# Side chain by side chain: a nanobody against a Rhizopogon kinase-domain protein

The starting design is a nanobody that sits against a mostly helical surface of a protein kinase domain-containing protein from Rhizopogon. Nothing here was made or tested in a lab: structures and binding effects alike are computed.

Target sequence, possibly one domain of the protein: MILEFTTPSYLTTSIRGNIRWAAPELFEVPEDDDENEAAPLLSIECDIYSFGSITLQVLTCKVPYYNVKKDHVVLEQVIRGKKPEPPKELQIALVHWEFIERCWLSRSHRPTVGEVVVFVAREL

Starting nanobody: QLQLVESGGGLVQAGGSMRLSCAASGSISGSPMGWHRQAPGKQRELVAAIARGVAMYDDSVKGRFTISRDNTKNTVYLQMNSLKVEDTAVYYCARMGTEEDPYEYWGQGTQVTVSS

Predicted structure:
């Protein structure tokens, strides 16, 4: 959702249902970019972030931010850059956890699609 | 240095409506904004947040409260309908910190009192 001035209601509703997996930049409008706001919404980097959160969910059987019941509090944590945490009792293989954390880095430092494909093929 | 000033609070009968305003001293376009409240003897709690047109609410106010903003006026609103005595609190407007800009800005608060 990058066209605040023209954002369709169904797109807003879709993001609202998926905030636990959403990259934080989806909630930030680029300064002075009214005409150029389409790019953050369609970003591959947003999908890579969500892949990290989905991978955590698959490995733990818990939704991201499972310890936070209230969705508006989850939204606040996402915006602040706080990342999901695994349950304390569960051990995640280091190779999986390190890749998940890479997916949550700033946009330009996230894994590429090719790296994701290799990760899935070799480690999952 | 962003300053936020809340207004619109006061005394209202249960079942009534009230709109709070939060005027910002500079641009809030694209900034995540929130309304918090603090009832006597309780901790301050986030009740509504808005980011890029996505609005989320605490369950206690969902369906009754609406957060919105007007970027041309640098103002955030909280429309409060079907008010209950439990909504009595000081309401604070905030620009929430983000990963890119962690600083938080808070208003002074405006009192809302709901009489039975």
């Amino acid at each position: 959702m990058i066209l605040e001035f023209t954002t369709p209601s169904y797109l807003t509703t879709s993001i609202r249902g998926n905030i636990r997996w959403a990259a934080p930049e989806l909630f930030e409008v680029p300064e002075d970019d009214d005409e150029n706001e389409a790019a953050p919404l369609l970003s591959i980097e947003c999908d890579i972030y969500s892949f990290g959160s989905i991978t955590l969910q698959v490995l733990t059987c818990k939704v991201p931010y499972y310890n936070v019941k209230k969705d508006h509090v989850v939204l606040e944590q996402v915006i602040r850059g706080k990342k999901p945490e695994p349950p304390k009792e569960l051990q995640i293989a280091l190779v999986h956890w390190e890749f998940i954390e890479r997916c949550w880095l700033s946009r330009s430092h996230r894994p590429t699609v090719g790296e994701v494909v290799v990760f899935v093929a070799r480690e999952l | 240095q962003l300053q936020l000033v809340e207004s619109g609070g006061g005394l209202v009968q249960a079942g009534g409506s009230m709109r709070l305003s939060c005027a910002a001293s500079g641009s809030i376009s694209g900034s995540p904004m929130g309304w918090h409240r603090q009832a006597p003897g309780k901790q301050r709690e986030l009740v509504a947040a808005i980011a890029r047109g996505v609005a989320m609410y605490d369950d206690s106010v969902k369906g009754r409260f609406t957060i919105s903003r007007d970027n041309t006026k640098n103002t955030v609103y909280l429309q409060m309908n079907s008010l209950k005595v439990e909504d009595t609190a000081v309401y604070y407007c905030a620009r929430m910190g983000t990963e890119e800009d962690p600083y938080e800005y808070w208003g002074q608060g405006t009192q809302v009192t709901v009489s039975s």

Numbering runs sequentially along each chain, without an antibody scheme. The binder's CDR2 loop spans target residues including I19, F27 and H72, while CDR1 and CDR3 meet at target I79. Framework residue L46 touches target H72 and E76. Each variant is compared with its parent, the best design so far.

## 1. P32L

Binder P32, in CDR1, rests against target I79. What does leucine do here?

Prediction: The modelled interaction gets much weaker. No reliable pose emerges, so crowding by the larger side chain is only a guess.

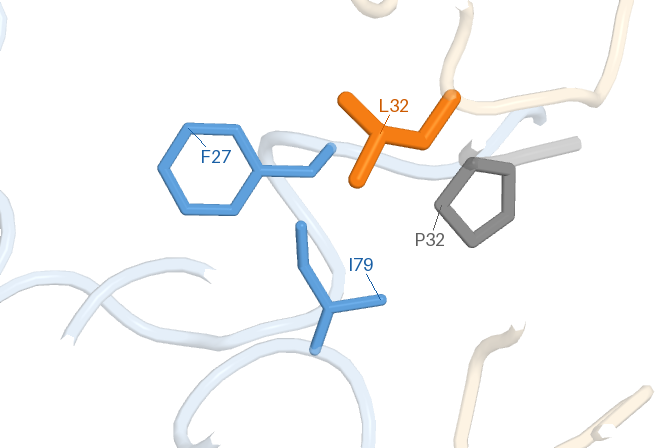
P32L near target F27 and I79, with the old side chain gray, the new one orange and target residues blue. Dashes in these pictures mark polar contacts in a single prediction; a bond that most other predictions lack is treated as absent in the text.

## 2. P32V

What if valine takes binder P32's place against target I79?

Prediction: This variant is a poorer predicted binder. Its placement is also uncertain, leaving no contacts to explain the result.

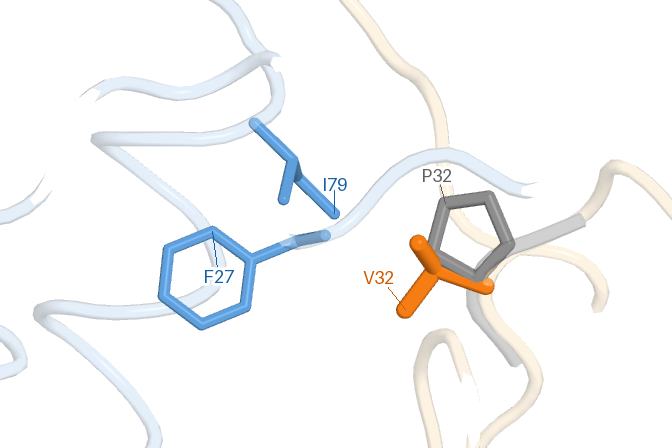
P32V with target F27 and I79.

## 3. E99P

In CDR3, binder E99 forms a salt bridge with target K83, touches G81 and shares a backbone hydrogen bond with I79. How does proline fare?

Prediction: The substitution is expected to hurt badly. The binder cannot be placed with confidence. Proline's rigid ring and missing backbone NH may disturb the loop.

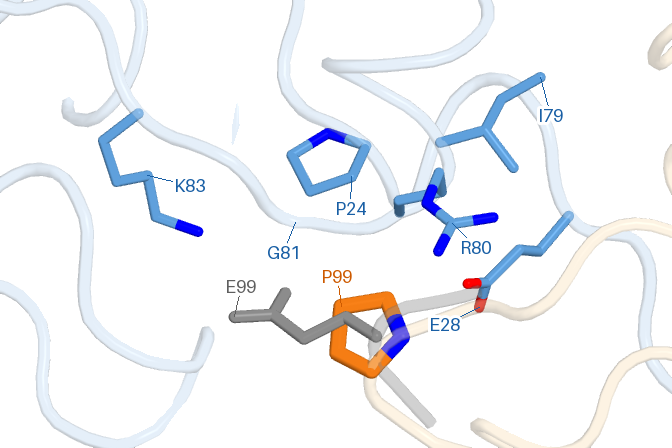
E99P among target P24, E28, I79, G81 and K83.

## 4. E99V

What happens when valine replaces binder E99, the salt-bridge partner of target K83?

Prediction: The modelled interaction gets stronger, and this variant becomes the parent. V99 keeps the backbone bond to target I79 and meets P24, while binder V54 leaves target F27. Nonpolar packing seems to outweigh the lost salt bridge.

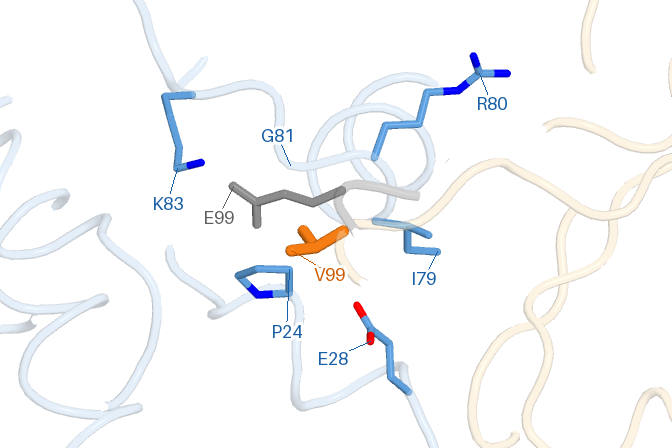
E99V among target P24, E28, I79, G81 and K83.

## 5. P32G

Binder P32 still leans on target I79. What follows if glycine removes the side chain?

Prediction: Predicted binding is about the same, so the parent stays. G32 only grazes I79, and binder V99 loses its backbone bond. Taken with leucine and valine, this suggests that fitting a tight space matters more here than making contact.

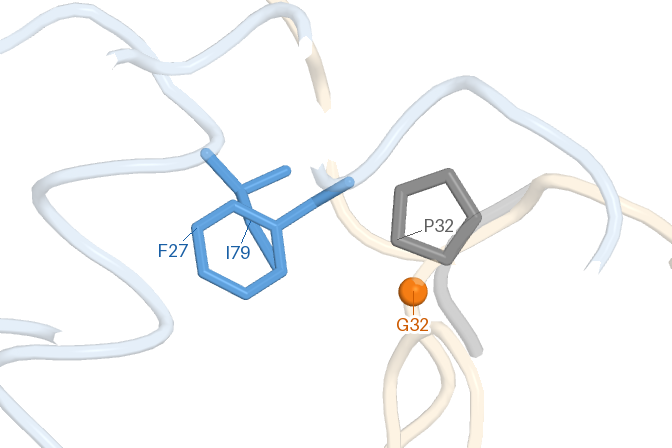
P32G beside target F27 and I79.

## 6. M96I

Binder M96, in CDR3, lies against target E76. How does isoleucine compare?

Prediction: The predicted effect is positive, and M96I is carried forward. I96 contacts target I79 and R80, and binder V54 gains target R16. The branched side chain probably fits this helix more snugly.

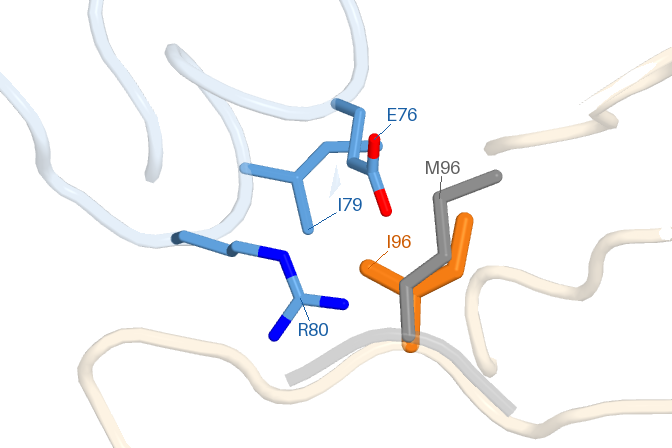
M96I with target E76, I79 and R80.

## 7. E100P

Binder E100, in CDR3, touches target E28, putting two negative charges close together. What does proline change?

Prediction: It is predicted to weaken binding sharply. P100 has no lasting target contact, binder T98 loses target E28 and I79, and binder V99 loses target P24. Proline likely distorts this stretch of the loop.

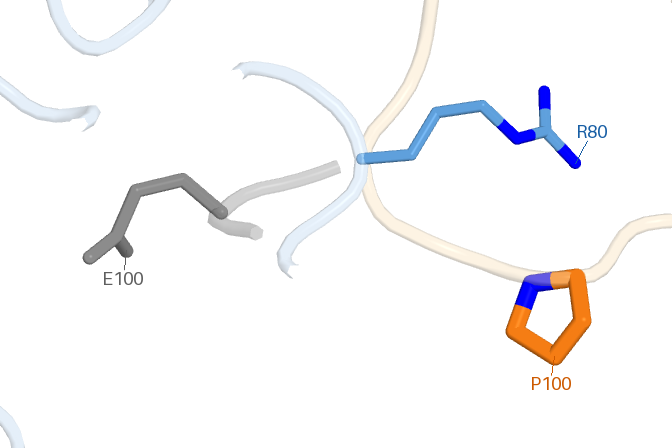
E100P near target R80, with the old binder laid onto the new pose.

## 8. E100R

What about reversing the charge of binder E100, next to target E28, with arginine?

Prediction: This is a better predicted binder and the new parent. R100 still touches E28, and binder D58 gains a hydrogen bond to target H72. No salt bridge to E28 appears, so relief of repulsion is the likelier explanation.

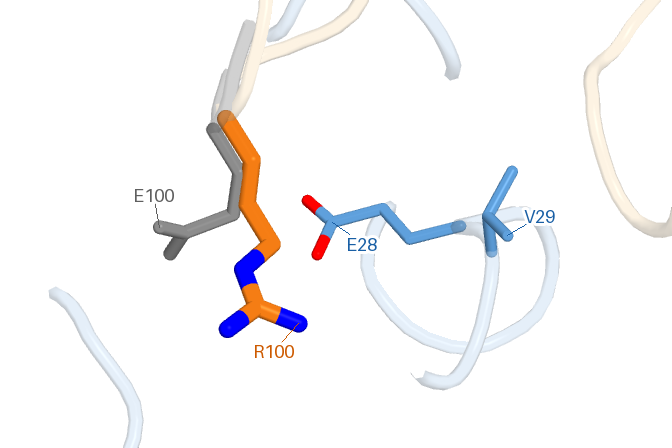
E100R beside target E28 and V29.

## 9. M56S

In CDR2, binder M56 nestles among target R16, I19, D71, H72 and L75. How does serine do there?

Prediction: The modelled interaction gets weaker. S56 hydrogen-bonds to the backbone of H72 but reaches none of the others. That bond apparently cannot replace methionine's broad packing.

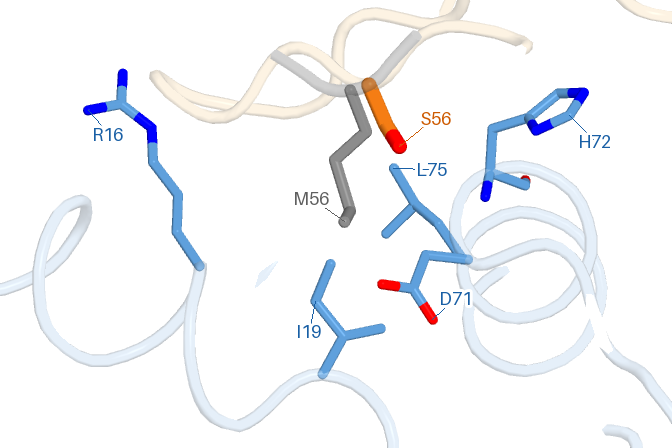
M56S among target R16, I19, D71, H72 and L75.

## 10. R52M

Binder R52, in CDR2, touches target F27 and hydrogen-bonds to the backbone of L26. What does methionine do in its place?

Prediction: The predicted effect is roughly neutral, and the parent keeps arginine. M52 lies against target I2, L3, F27, E28 and V29, and binder R100 bonds to the V29 backbone. These gains may offset the lost hydrogen bond.

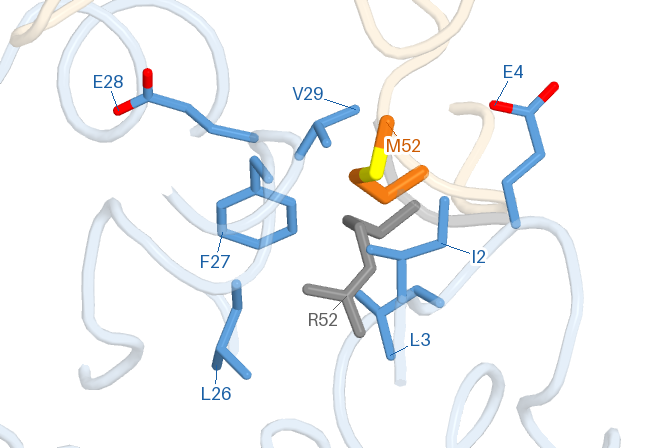
R52M with target I2, L3 and L26 through V29.

## 11. D58L

Binder D58, in CDR2, makes a salt bridge with target K70 and a hydrogen bond with H72. What if it becomes leucine?

Prediction: The substitution is expected to hurt. L58 touches H72 but forms neither polar link, which probably explains the cost, although other contacts shift too. Binder D59 picks up target K70, apparently without making up the difference.

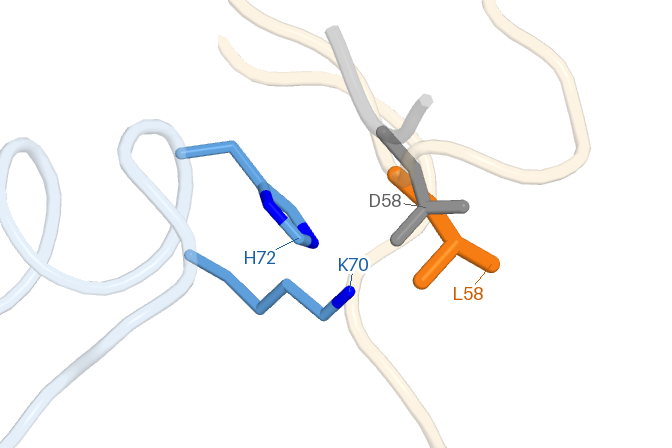
D58L beside target K70 and H72.

## 12. V99P

Binder V99 touches target P24 and bonds to the I79 backbone. How does proline fare in this parent?

Prediction: The predicted effect is negative. P99 trades both contacts for target R80 and G81, and binder T98 loses target I79. As with E99P, proline may impose an unsuitable backbone shape.

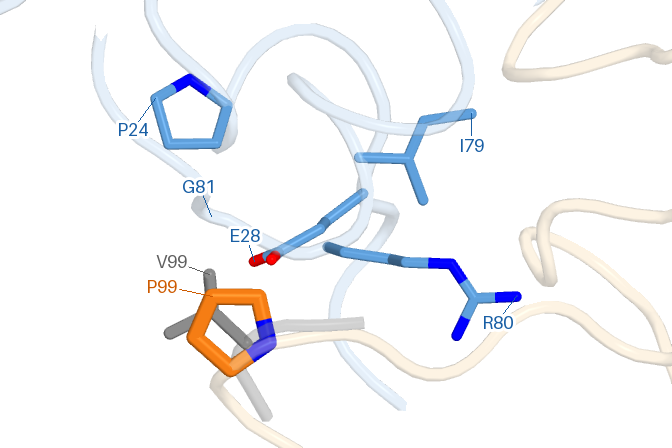
V99P among target P24, I79, R80 and G81.

## 13. T98W

Binder T98, in CDR3, sits against target I79. What comes of putting tryptophan there?

Prediction: It is predicted to weaken binding. W98 keeps I79 and adds target E28, but among other shifts, binder I96 loses I79 and binder D58 loses its hydrogen bond to target H72. The large ring may nudge the interface out of register.

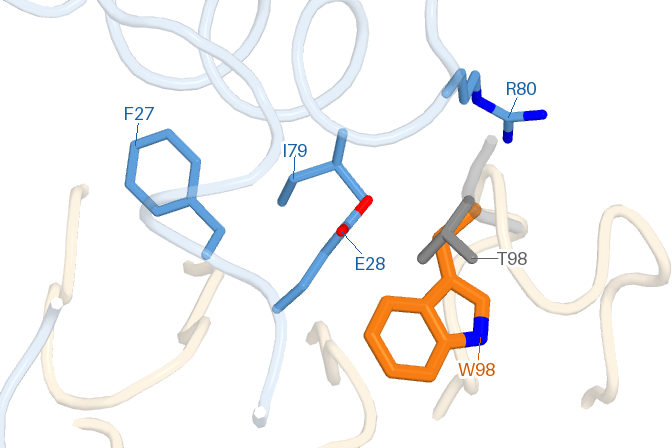
T98W with target F27, E28, I79 and R80.

## 14. S27R

Binder S27, in CDR1, makes no consistent contact with the target. Does arginine change anything?

Prediction: The modelled interaction is essentially unchanged, and the parent stays. R27 only brushes target E31 and D33, probably too loosely for the opposite charges to matter.

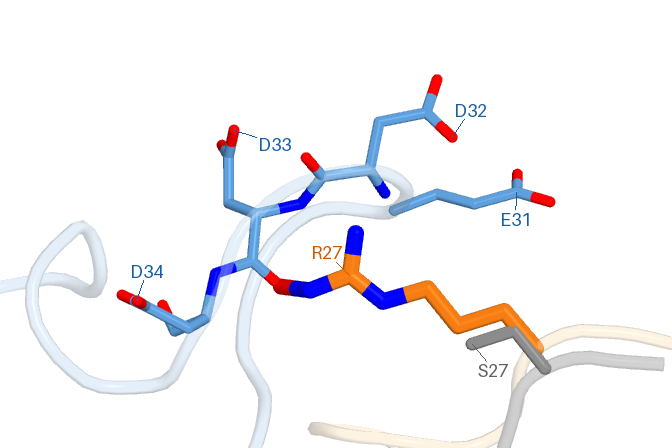
S27R near target E31, D32, D33 and D34.

## 15. M56N

Binder M56 contacts target R16, I19, D71, H72 and L75. How does asparagine compare?

Prediction: This variant is a far poorer predicted binder. N56 keeps D71 and H72, bonding to the latter's backbone, while binder V54 loses target T12. Like serine, it seems too short and polar for the patch around target I19 and L75.

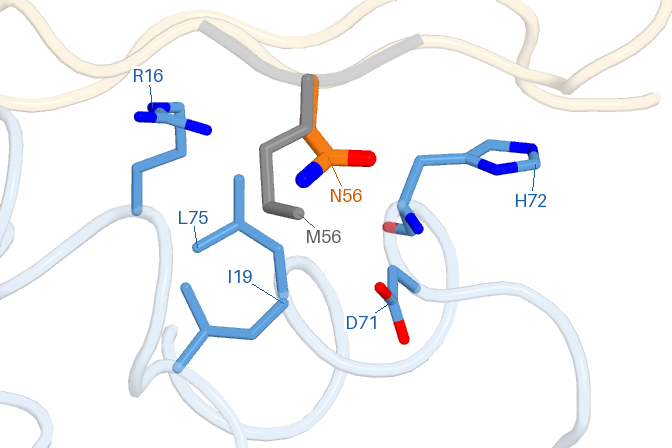
M56N among target R16, I19, D71, H72 and L75.

## 16. I96V

Binder I96 presses against target I79 and R80. What happens with valine, one carbon smaller?

Prediction: The modelled interaction gets weaker. V96 touches the same residues, and binder M56 loses target R16. The local contacts do not explain the drop, though valine may fill the space less well.

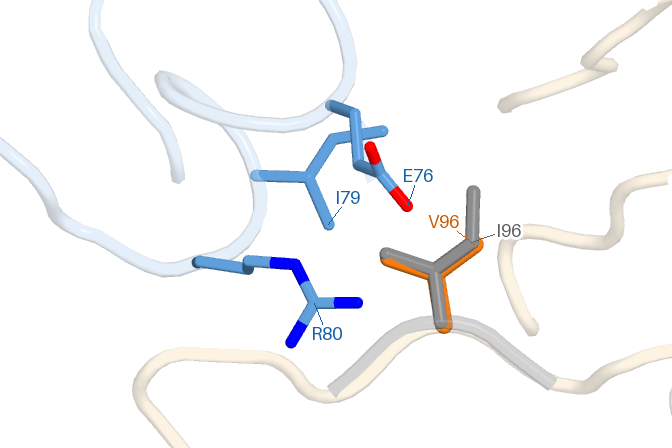
I96V with target E76, I79 and R80.

## What this target wants from a binder

The best design is variant 8, carrying M96I+E99V+E100R. It is a far better predicted binder than the start, with a moderately confident modelled interface.

Final nanobody: QLQLVESGGGLVQAGGSMRLSCAASGSISGSPMGWHRQAPGKQRELVAAIARGVAMYDDSVKGRFTISRDNTKNTVYLQMNSLKVEDTAVYYCARIGTVRDPYEYWGQGTQVTVSS

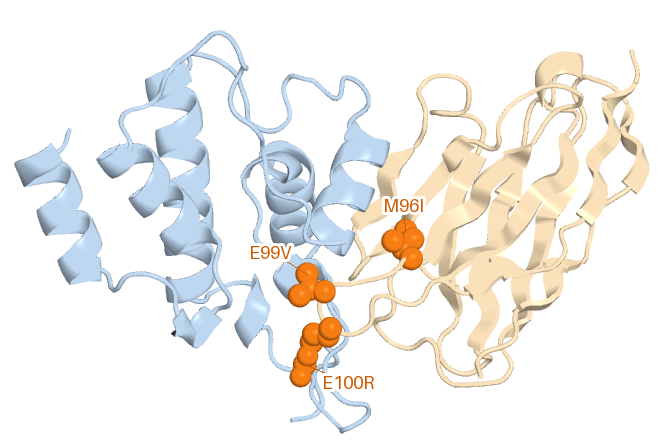
The final complex, with the target pale blue, the binder pale orange and the M96I+E99V+E100R side chains as orange spheres.

In the binder's CDR3, the predictions favor branched nonpolar side chains: isoleucine at 96 against target I79 and R80, and valine at 99 against target P24. Beside the target's acidic E28, they prefer arginine to glutamate at 100.

In CDR2, they favor a long nonpolar methionine at 56, reaching target I19 and L75, and aspartate at 58, pairing with target K70 and H72. Binder position 52 accepts arginine or methionine, and position 27 accepts serine or arginine.

The predictions argue against proline at binder positions 99 and 100, tryptophan at 98, short polar residues at 56 and leucine at 58. At 32, they favor compact proline or glycine over valine or leucine.